# Substitutions in a minibinder against a DUF1667 domain-containing protein

This site on a DUF1667 domain-containing protein from Eubacteriales poses a mixed chemical problem. Hydrophobic side chains need burying, nearby lysines and arginines need water or partners, and exposed backbone groups need hydrogen bonds. The binder has 92 residues in three helices.

Target: MSGLNTSLTCILCPMSCVLELTVEDGRVIQLSGNNCKLGPTYAEKEMINPTRTLTTTVEIEGARIARLPVKTQGEIPKSMILECIRDIGRIKVKAPIRRGEVVLENVAGTGINVIATRDLS

Starting binder: GYSPLEELIKNIKEVRDNIYFALDEMIRKGKLSNEEKKLLYILLNAAYEYAEKIEEQIKKSGGKISDREKKILIKKLRKLKKNIKKLKKILA

Computed backbone of the complex, before any changes:
């Protein structure tokens, strides 16, 4: 058996359905167990709202924790999210950092800046 | 402006959206490269850390959020964190 089963609690609605996933080589090749159609149609709902704020972390030196939470200062296209994460992953910042400080300008060529979401020293 | 409850719900939706994006990428036909798996792993780690931050904010909110609302939000966040852990294991 090349696939492994695991389960998730669906979070699309208050029902909290248990979803069963069959995984092969880091891919989800089968999904079942949802009690409603909302789980399989998540991608369809994202097409209505093709942009969003990206929230992630960046490496920081000289602080009490190793990762600084950041967000895009504006919405970026969904299709650019992985490239933005890649760009953010290439930077390292130094403490102290203040909330709202720009840590990366024009992320992935989007024209959108990335800012710190907390003070960290 | 927005109420403290509305802001917390918005932040929880951002955690949820990171999870849904990762799941959608993992379900799509086609191969995830090792780099793409690493990028999704980073996104899921960030979602987990954000969920922990939001949980701390809820616990420190005092009377601005009812005890019933706090309990509901914390329960949702804990479910999100469990899902994140499961998805990270699949990507590892």
């Amino acid at each position: 058996m090349s696939g492994l089963n695991t389960s998730l609690t669906c979070i699309l609605c208050p029902m909290s359905c248990v979803l069963e996933l069959t995984v092969e080589d880091g891919r989800v090749i089968q999904l079942s167990g949802n009690n409603c159609k909302l789980g399989p149609t998540y991608a369809e709902k994202e097409m209505i709202n093709p942009t969003r704020t990206l929230t992630t972390t960046v490496e920081i030196e000289g602080a009490r924790i190793a990762r600084l939470p950041v967000k895009t200062q504006g919405e970026i296209p969904k299709s650019m999210i992985l490239e933005c994460i890649r760009d953010i992953g290439r930077i390292k910042v130094k403490a102290p950092i203040r909330r709202g400080e720009v840590v990366l300008e024009n992320v992935a060529g989007t024209g959108i800046n990335v800012i710190a979401t907390r003070d960290l020293s | 402006g927005y109420s403290p409850l509305e802001e917390l719900i918005k932040n929880i939706k951002e955690v949820r959206d990171n999870i849904y994006f990762a799941l959608d990428e993992m379900i799509r036909k086609g191969k995830l490269s090792n780099e793409e798996k690493k990028l999704l792993y980073i996104l899921l780690n960030a979602a987990y850390e954000y969920a922990e931050k939001i949980e701390e904010q809820i616990k420190k909110s005092g009377g601005k959020i009812s005890d019933r609302e706090k309990k509901i939000l914390i329960k949702k966040l804990r479910k999100l964190k469990k899902n994140i852990k499961k998805l990270k294991k699949i990507l590892a």

All structures and binding changes here are computed, and none is confirmed by measurement. Each mutant is compared with the template, the best design so far.

## Leu43→Val

With Leu43→Val, predicted binding suffers. The binder's Leu43, on helix 2, rests against target Ile85. Shorter, β-branched valine may reach it poorly, though the mutant's placement is uncertain.

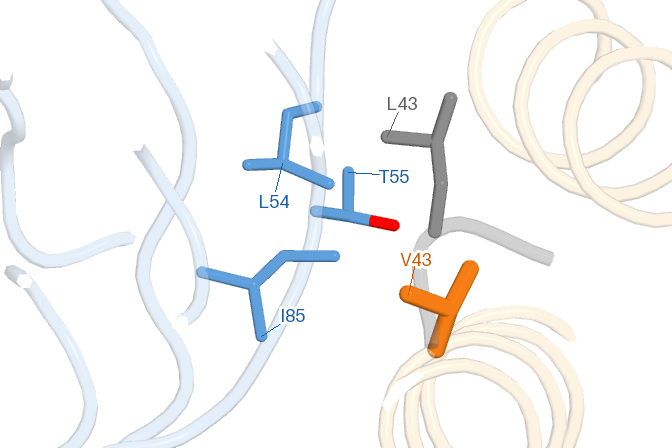
Leu43→Val near target Leu54, Thr55 and Ile85, with the old side chain gray, the new orange and target residues blue. In every panel, a dashed line is a polar contact in that particular model; the description keeps to bonds found in a majority of the models.

## Lys86→Arg

Helix 3 receives Lys86→Arg, and predicted binding is essentially unchanged. Arginine keeps lysine's packing against target Ser7 and Leu8 and its hydrogen bond to the Ser7 backbone, losing another bond to Ser7. Either long, basic side chain seems adequate.

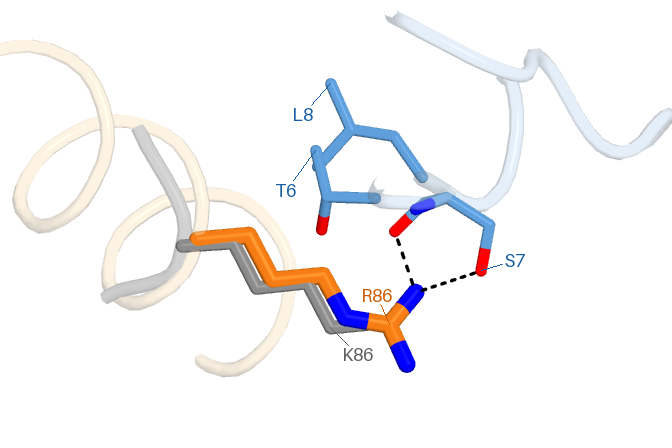
Lys86→Arg beside target Thr6, Ser7 and Leu8.

## Leu40→Trp

Think of Leu40→Trp as a predicted downgrade. This helix 2 leucine touches target Leu82. The mutant has no reliable docking, but an indole may be too bulky here.

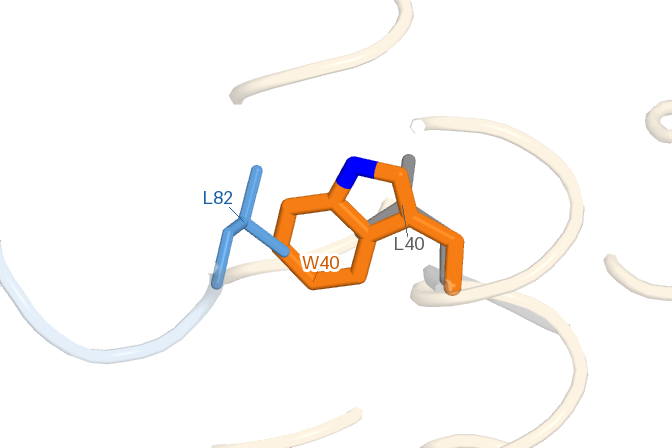
Leu40→Trp overlaid on the template's pose, with target Leu82.

## Gly30→Ala

Predicted affinity for Gly30→Ala goes down. The glycine, in the loop after helix 1, hydrogen-bonds through its backbone to target Arg27. Alanine might restrict that loop's geometry, although the model cannot place this mutant confidently.

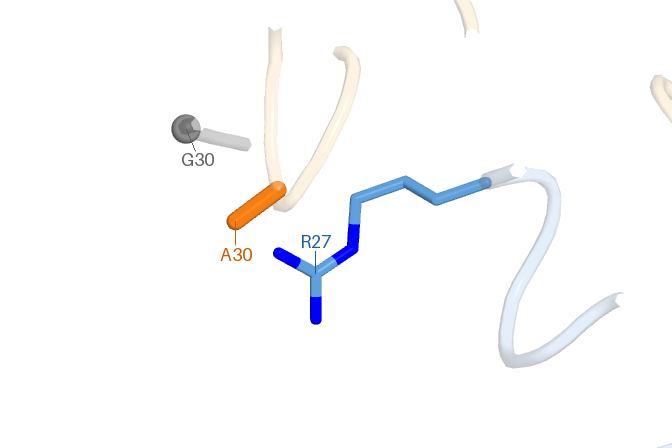
Gly30→Ala overlaid on the template's pose, with target Arg27.

## Met26→Lys

With Met26→Lys, predicted binding suffers badly. The helix 1 methionine lies against target Val28, and no dependable pose remains with lysine. A charge is probably costly against that nonpolar surface.

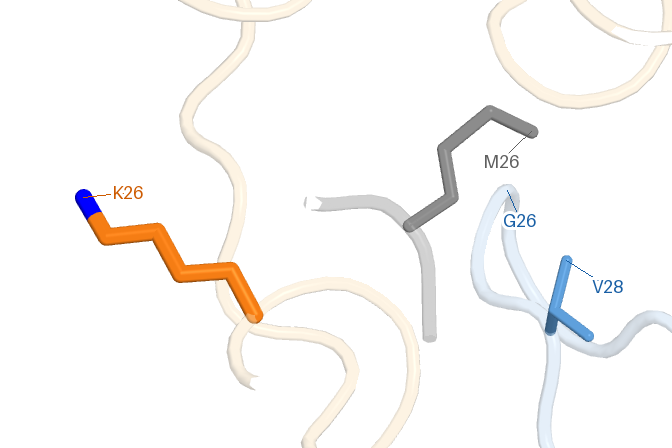
Met26→Lys overlaid on the template's pose, with target Gly26 and Val28.

## Glu35→Ser

The next substitution is Glu35→Ser, and the predicted outcome is a decline. On helix 2, Glu35 lies along target Arg86 and forms a salt bridge with it. Serine lacks both the reach and the charge, and its pose is unresolved.

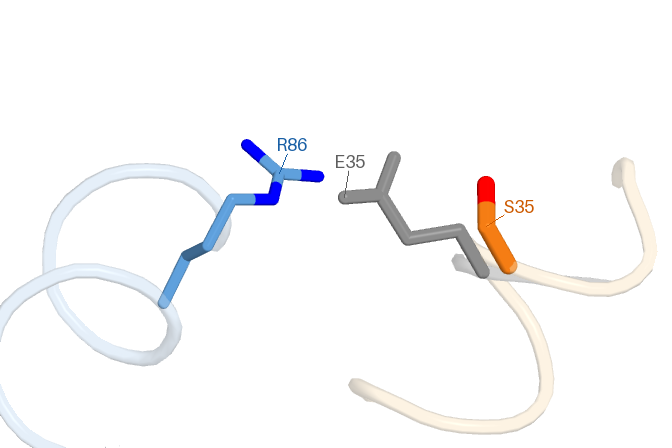
Glu35→Ser with target Arg86.

## Arg16→Lys and Phe21→Lys

Count Arg16→Lys with Phe21→Lys as a large predicted downgrade. On helix 1, Arg16 contacts target Ile11, while Phe21 nestles against target Lys78, Ile81 and Leu82. Charging that aromatic position looks costly, but this mutant docks unreliably and cannot separate the two effects.

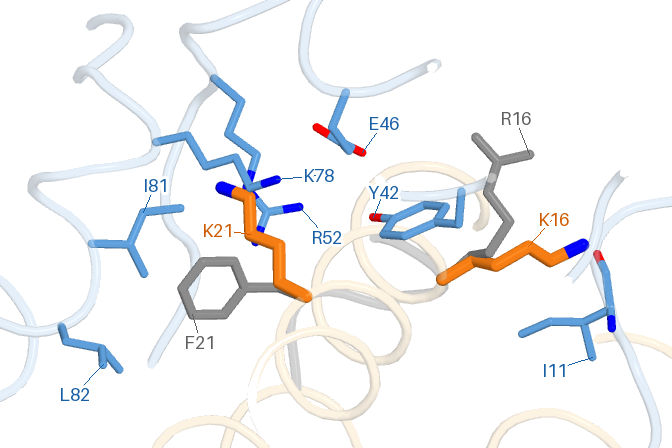
Arg16→Lys and Phe21→Lys overlaid on the template's pose, with target residues including Ile11, Lys78, Ile81 and Leu82.

## Asn83→Gln

Predicted affinity for Asn83→Gln stays about the same. The helix 3 asparagine touches target Leu8 and Thr9 and bonds to the Thr9 backbone, whereas glutamine holds no steady contact. The pose shifts, and new salt bridges, binder Lys13 to target Glu75 and binder Glu14 to target Lys71, may offset the losses.

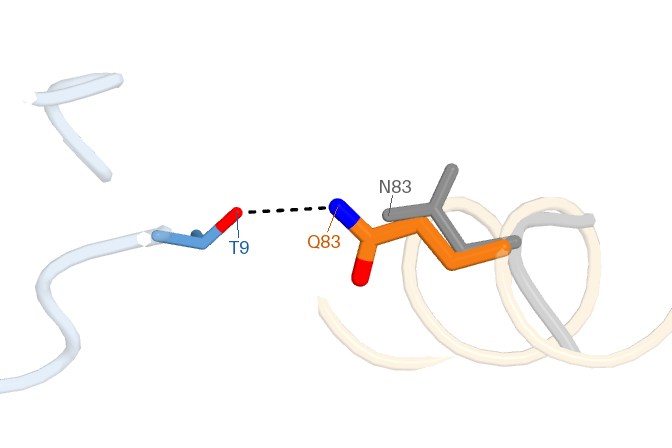
Asn83→Gln near target Thr9, with the old binder overlaid on the new pose.

## Leu39→Glu and Leu43→Gln

With Leu39→Glu and Leu43→Gln together, predicted binding suffers heavily. Both helix 2 leucines contact target Ile85, and Leu39 also covers target Leu82 and Arg86. No trustworthy pose emerges. Burying a carboxylate could be expensive, but neither substitution can be blamed alone.

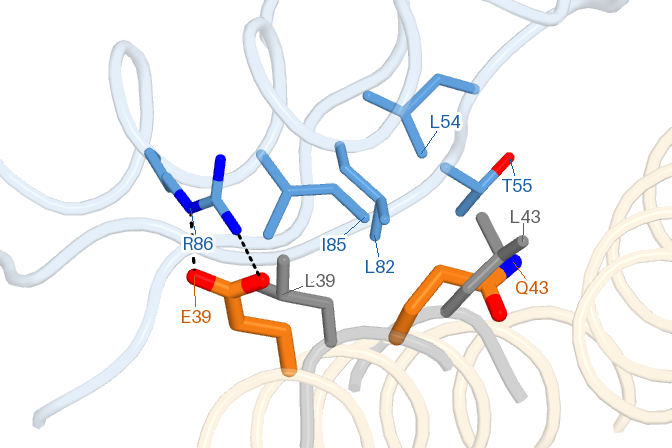
Leu39→Glu and Leu43→Gln with target Leu54, Thr55, Leu82, Ile85 and Arg86.

## Phe21→Lys

Now Phe21→Lys is made alone, and the predicted outcome is a steep decline, again without a credible pose. It therefore suffices to explain the earlier loss with Arg16→Lys. Lysine presumably covers target Ile81 and Leu82 poorly and repels target Lys78.

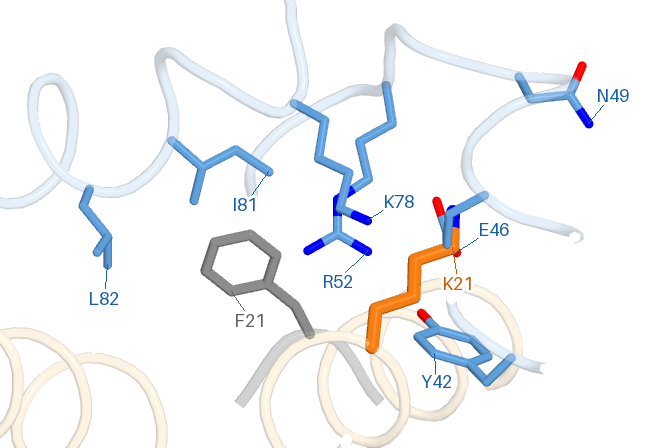
Phe21→Lys overlaid on the template's pose, with target residues including Lys78, Ile81 and Leu82.

## Leu43→Phe

Think of Leu43→Phe as a downgrade in predicted binding. Whether the ring preserves leucine's contact with target Ile85 is unclear, since the docking is uncertain. Valine also scores below leucine, so shape may matter more than hydrophobicity.

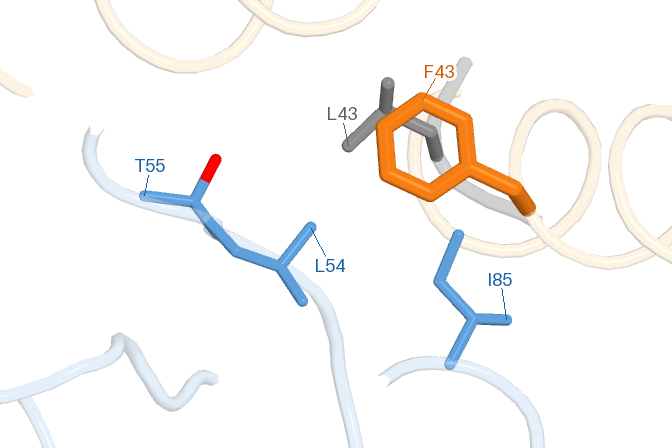
Leu43→Phe with target Leu54, Thr55 and Ile85.

## Asp17→Glu

Predicted affinity for Asp17→Glu holds roughly level. This helix 1 position keeps its backbone hydrogen bond with target Arg52, and the longer acid adds packing against that arginine, to no evident benefit.

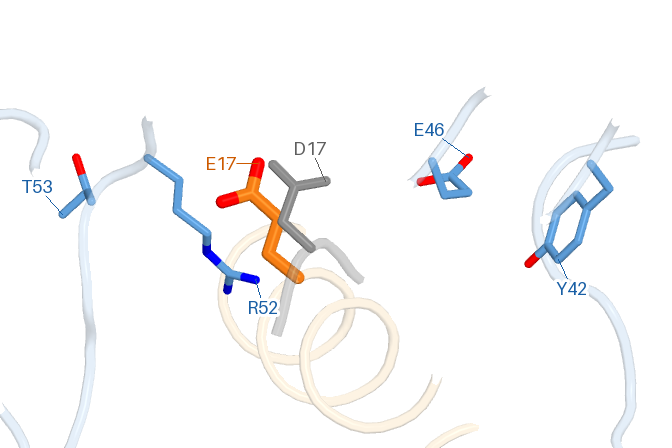
Asp17→Glu with target Tyr42, Glu46, Arg52 and Thr53.

## Phe21→Arg

With Phe21→Arg, predicted binding suffers severely, and the complex cannot be modelled with confidence. Like lysine, arginine trades the ring on target Ile81 and Leu82 for a positive charge near target Lys78, probably with the same penalty.

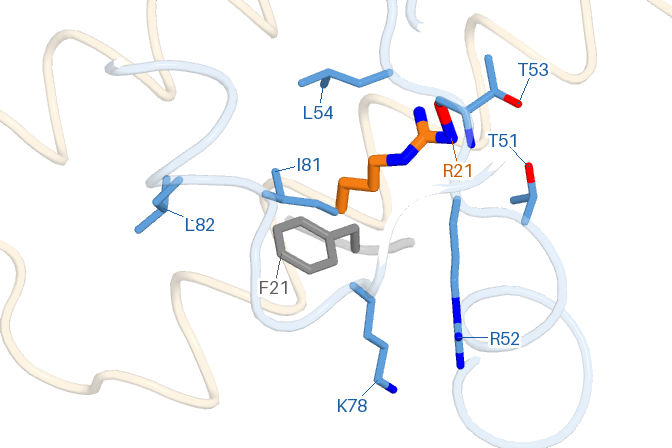
Phe21→Arg with target residues including Lys78, Ile81 and Leu82.

## Glu35→Gln

The binder takes Glu35→Gln, and the predicted result is a decline, with an uncertain pose. Glutamine matches glutamate's length but cannot form the salt bridge with target Arg86, which suggests that the charge itself matters.

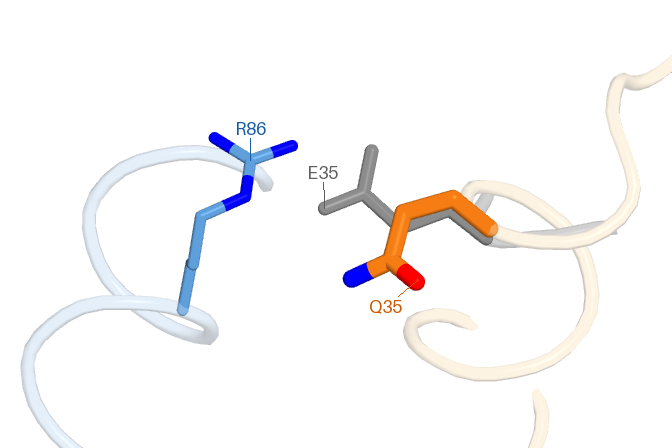
Glu35→Gln with target Arg86.

## Ile27→Val

Treat Ile27→Val as neutral for predicted binding. Near the end of helix 1, isoleucine touches target Val28 and Leu31, while valine makes no lasting contact. That packing apparently contributes little.

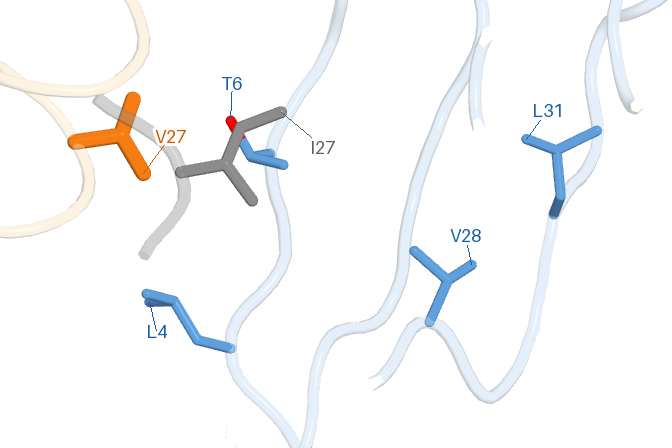
Ile27→Val with target Leu4, Thr6, Val28 and Leu31.

## Ile19→Val and Glu35→Lys

Predicted affinity for Ile19→Val with Glu35→Lys goes down, and the binder's placement is doubtful. Ile19, on helix 1, only grazes target Ile11. Lys35 would replace the salt bridge to target Arg86 with like charges, which fits the other losses at this position, but the valine could contribute too.

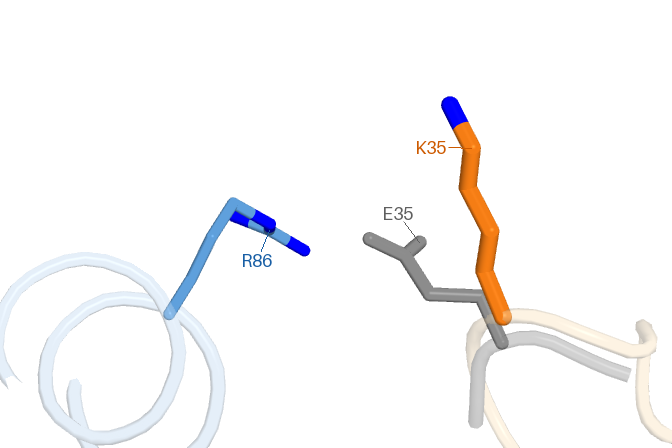
Glu35→Lys with target Arg86.

## Asn45→Glu and Gln57→Asp

With Asn45→Glu and Gln57→Asp, predicted binding improves. Neither helix 2 position contacts the target steadily before or after, and binder Asp17 loses its backbone bond with target Arg52, so the contacts do not explain the gain. Added negative charge may suit the site's basic residues. This pair becomes the first update to the template.

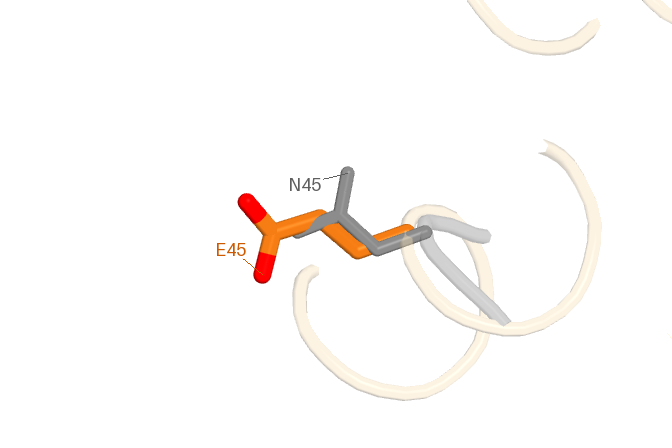
Asn45→Glu, with no target residue close enough to draw.

## Leu43→Gln

The new template receives Leu43→Gln, and the predicted outcome is an improvement. Glutamine keeps leucine's packing on target Ile85 and adds a backbone hydrogen bond with target Thr55. Elsewhere, binder Glu14 pairs with target Lys71 and binder Asn18 engages target Thr53 and Leu54, while binder Tyr50 leaves Thr55.

A slim, flexible side chain with a polar tip may suit this boundary between helix and strand better than valine or phenylalanine. The result also casts suspicion on Leu39→Glu in the earlier pair, although the templates differ. Gln43 is carried forward.

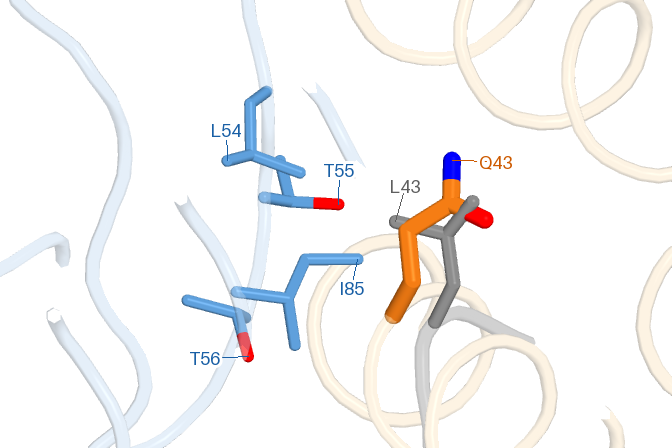
Leu43→Gln with target Leu54, Thr55, Thr56 and Ile85.

## Ala46→Gly

Think of Ala46→Gly as a large predicted upgrade. The helix 2 alanine presses on target Thr55 and Thr56, whereas glycine just brushes them and Thr57. Binder Glu45 gains a hydrogen bond to target Thr57, and binder Ile42 moves its packing from Thr57 to Ile85. Binder Asp17 and Lys53 lose contact with target Arg52 and Arg118, respectively.

Glycine usually destabilizes a helix, but removing the methyl may let this one settle better against the target strand. The substitution is kept.

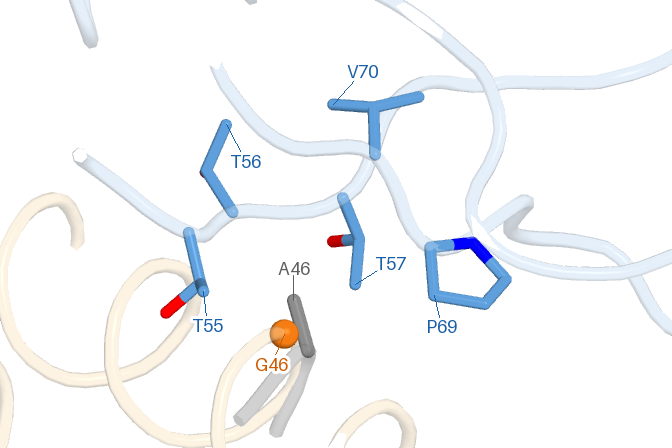
Ala46→Gly with target Thr55, Thr56, Thr57, Pro69 and Val70.

## What this target wants

The best design combines Leu43→Gln, Asn45→Glu, Ala46→Gly and Gln57→Asp. It has a confidently modelled interface and far better predicted binding than the start.

Final binder: GYSPLEELIKNIKEVRDNIYFALDEMIRKGKLSNEEKKLLYIQLEGAYEYAEKIEEDIKKSGGKISDREKKILIKKLRKLKKNIKKLKKILA

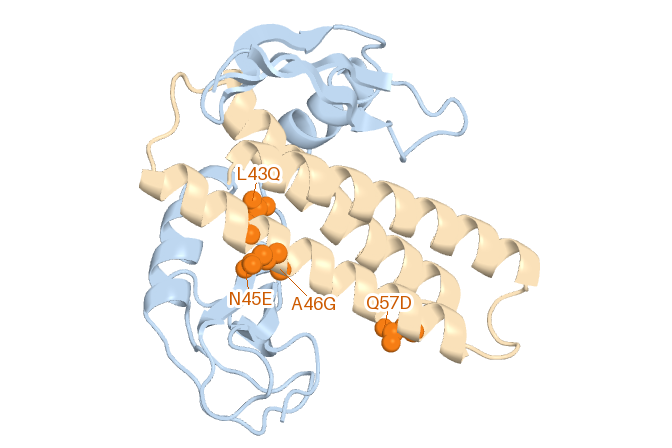
The final complex, with the target pale blue, the binder pale orange and side chains that differ from the start as orange spheres.

The predictions favor nonpolar cover for the target's hydrophobic surfaces: binder Phe21 on target Ile81 and Leu82, Met26 on target Val28, and probably Leu39 on target Leu82 and Ile85. Along the target strand around Thr55, they favor minimal bulk at binder position 46 and glutamine at 43.

Acids appear to suit the basic residues around these patches. Binder Glu35 pairs with target Arg86, the best-supported case. In the final model, binder Glu14, Asp24 and Asp57 also pair with target Lys71, Lys78 and Arg99, respectively, though their individual contributions are untested.

Conservative substitutions at binder positions 17, 27, 83 and 86 change little. The predictions argue against positive charge at 21 or 26, loss of the acid at 35, tryptophan at 40, valine or phenylalanine at 43, and alanine in place of the loop's Gly30.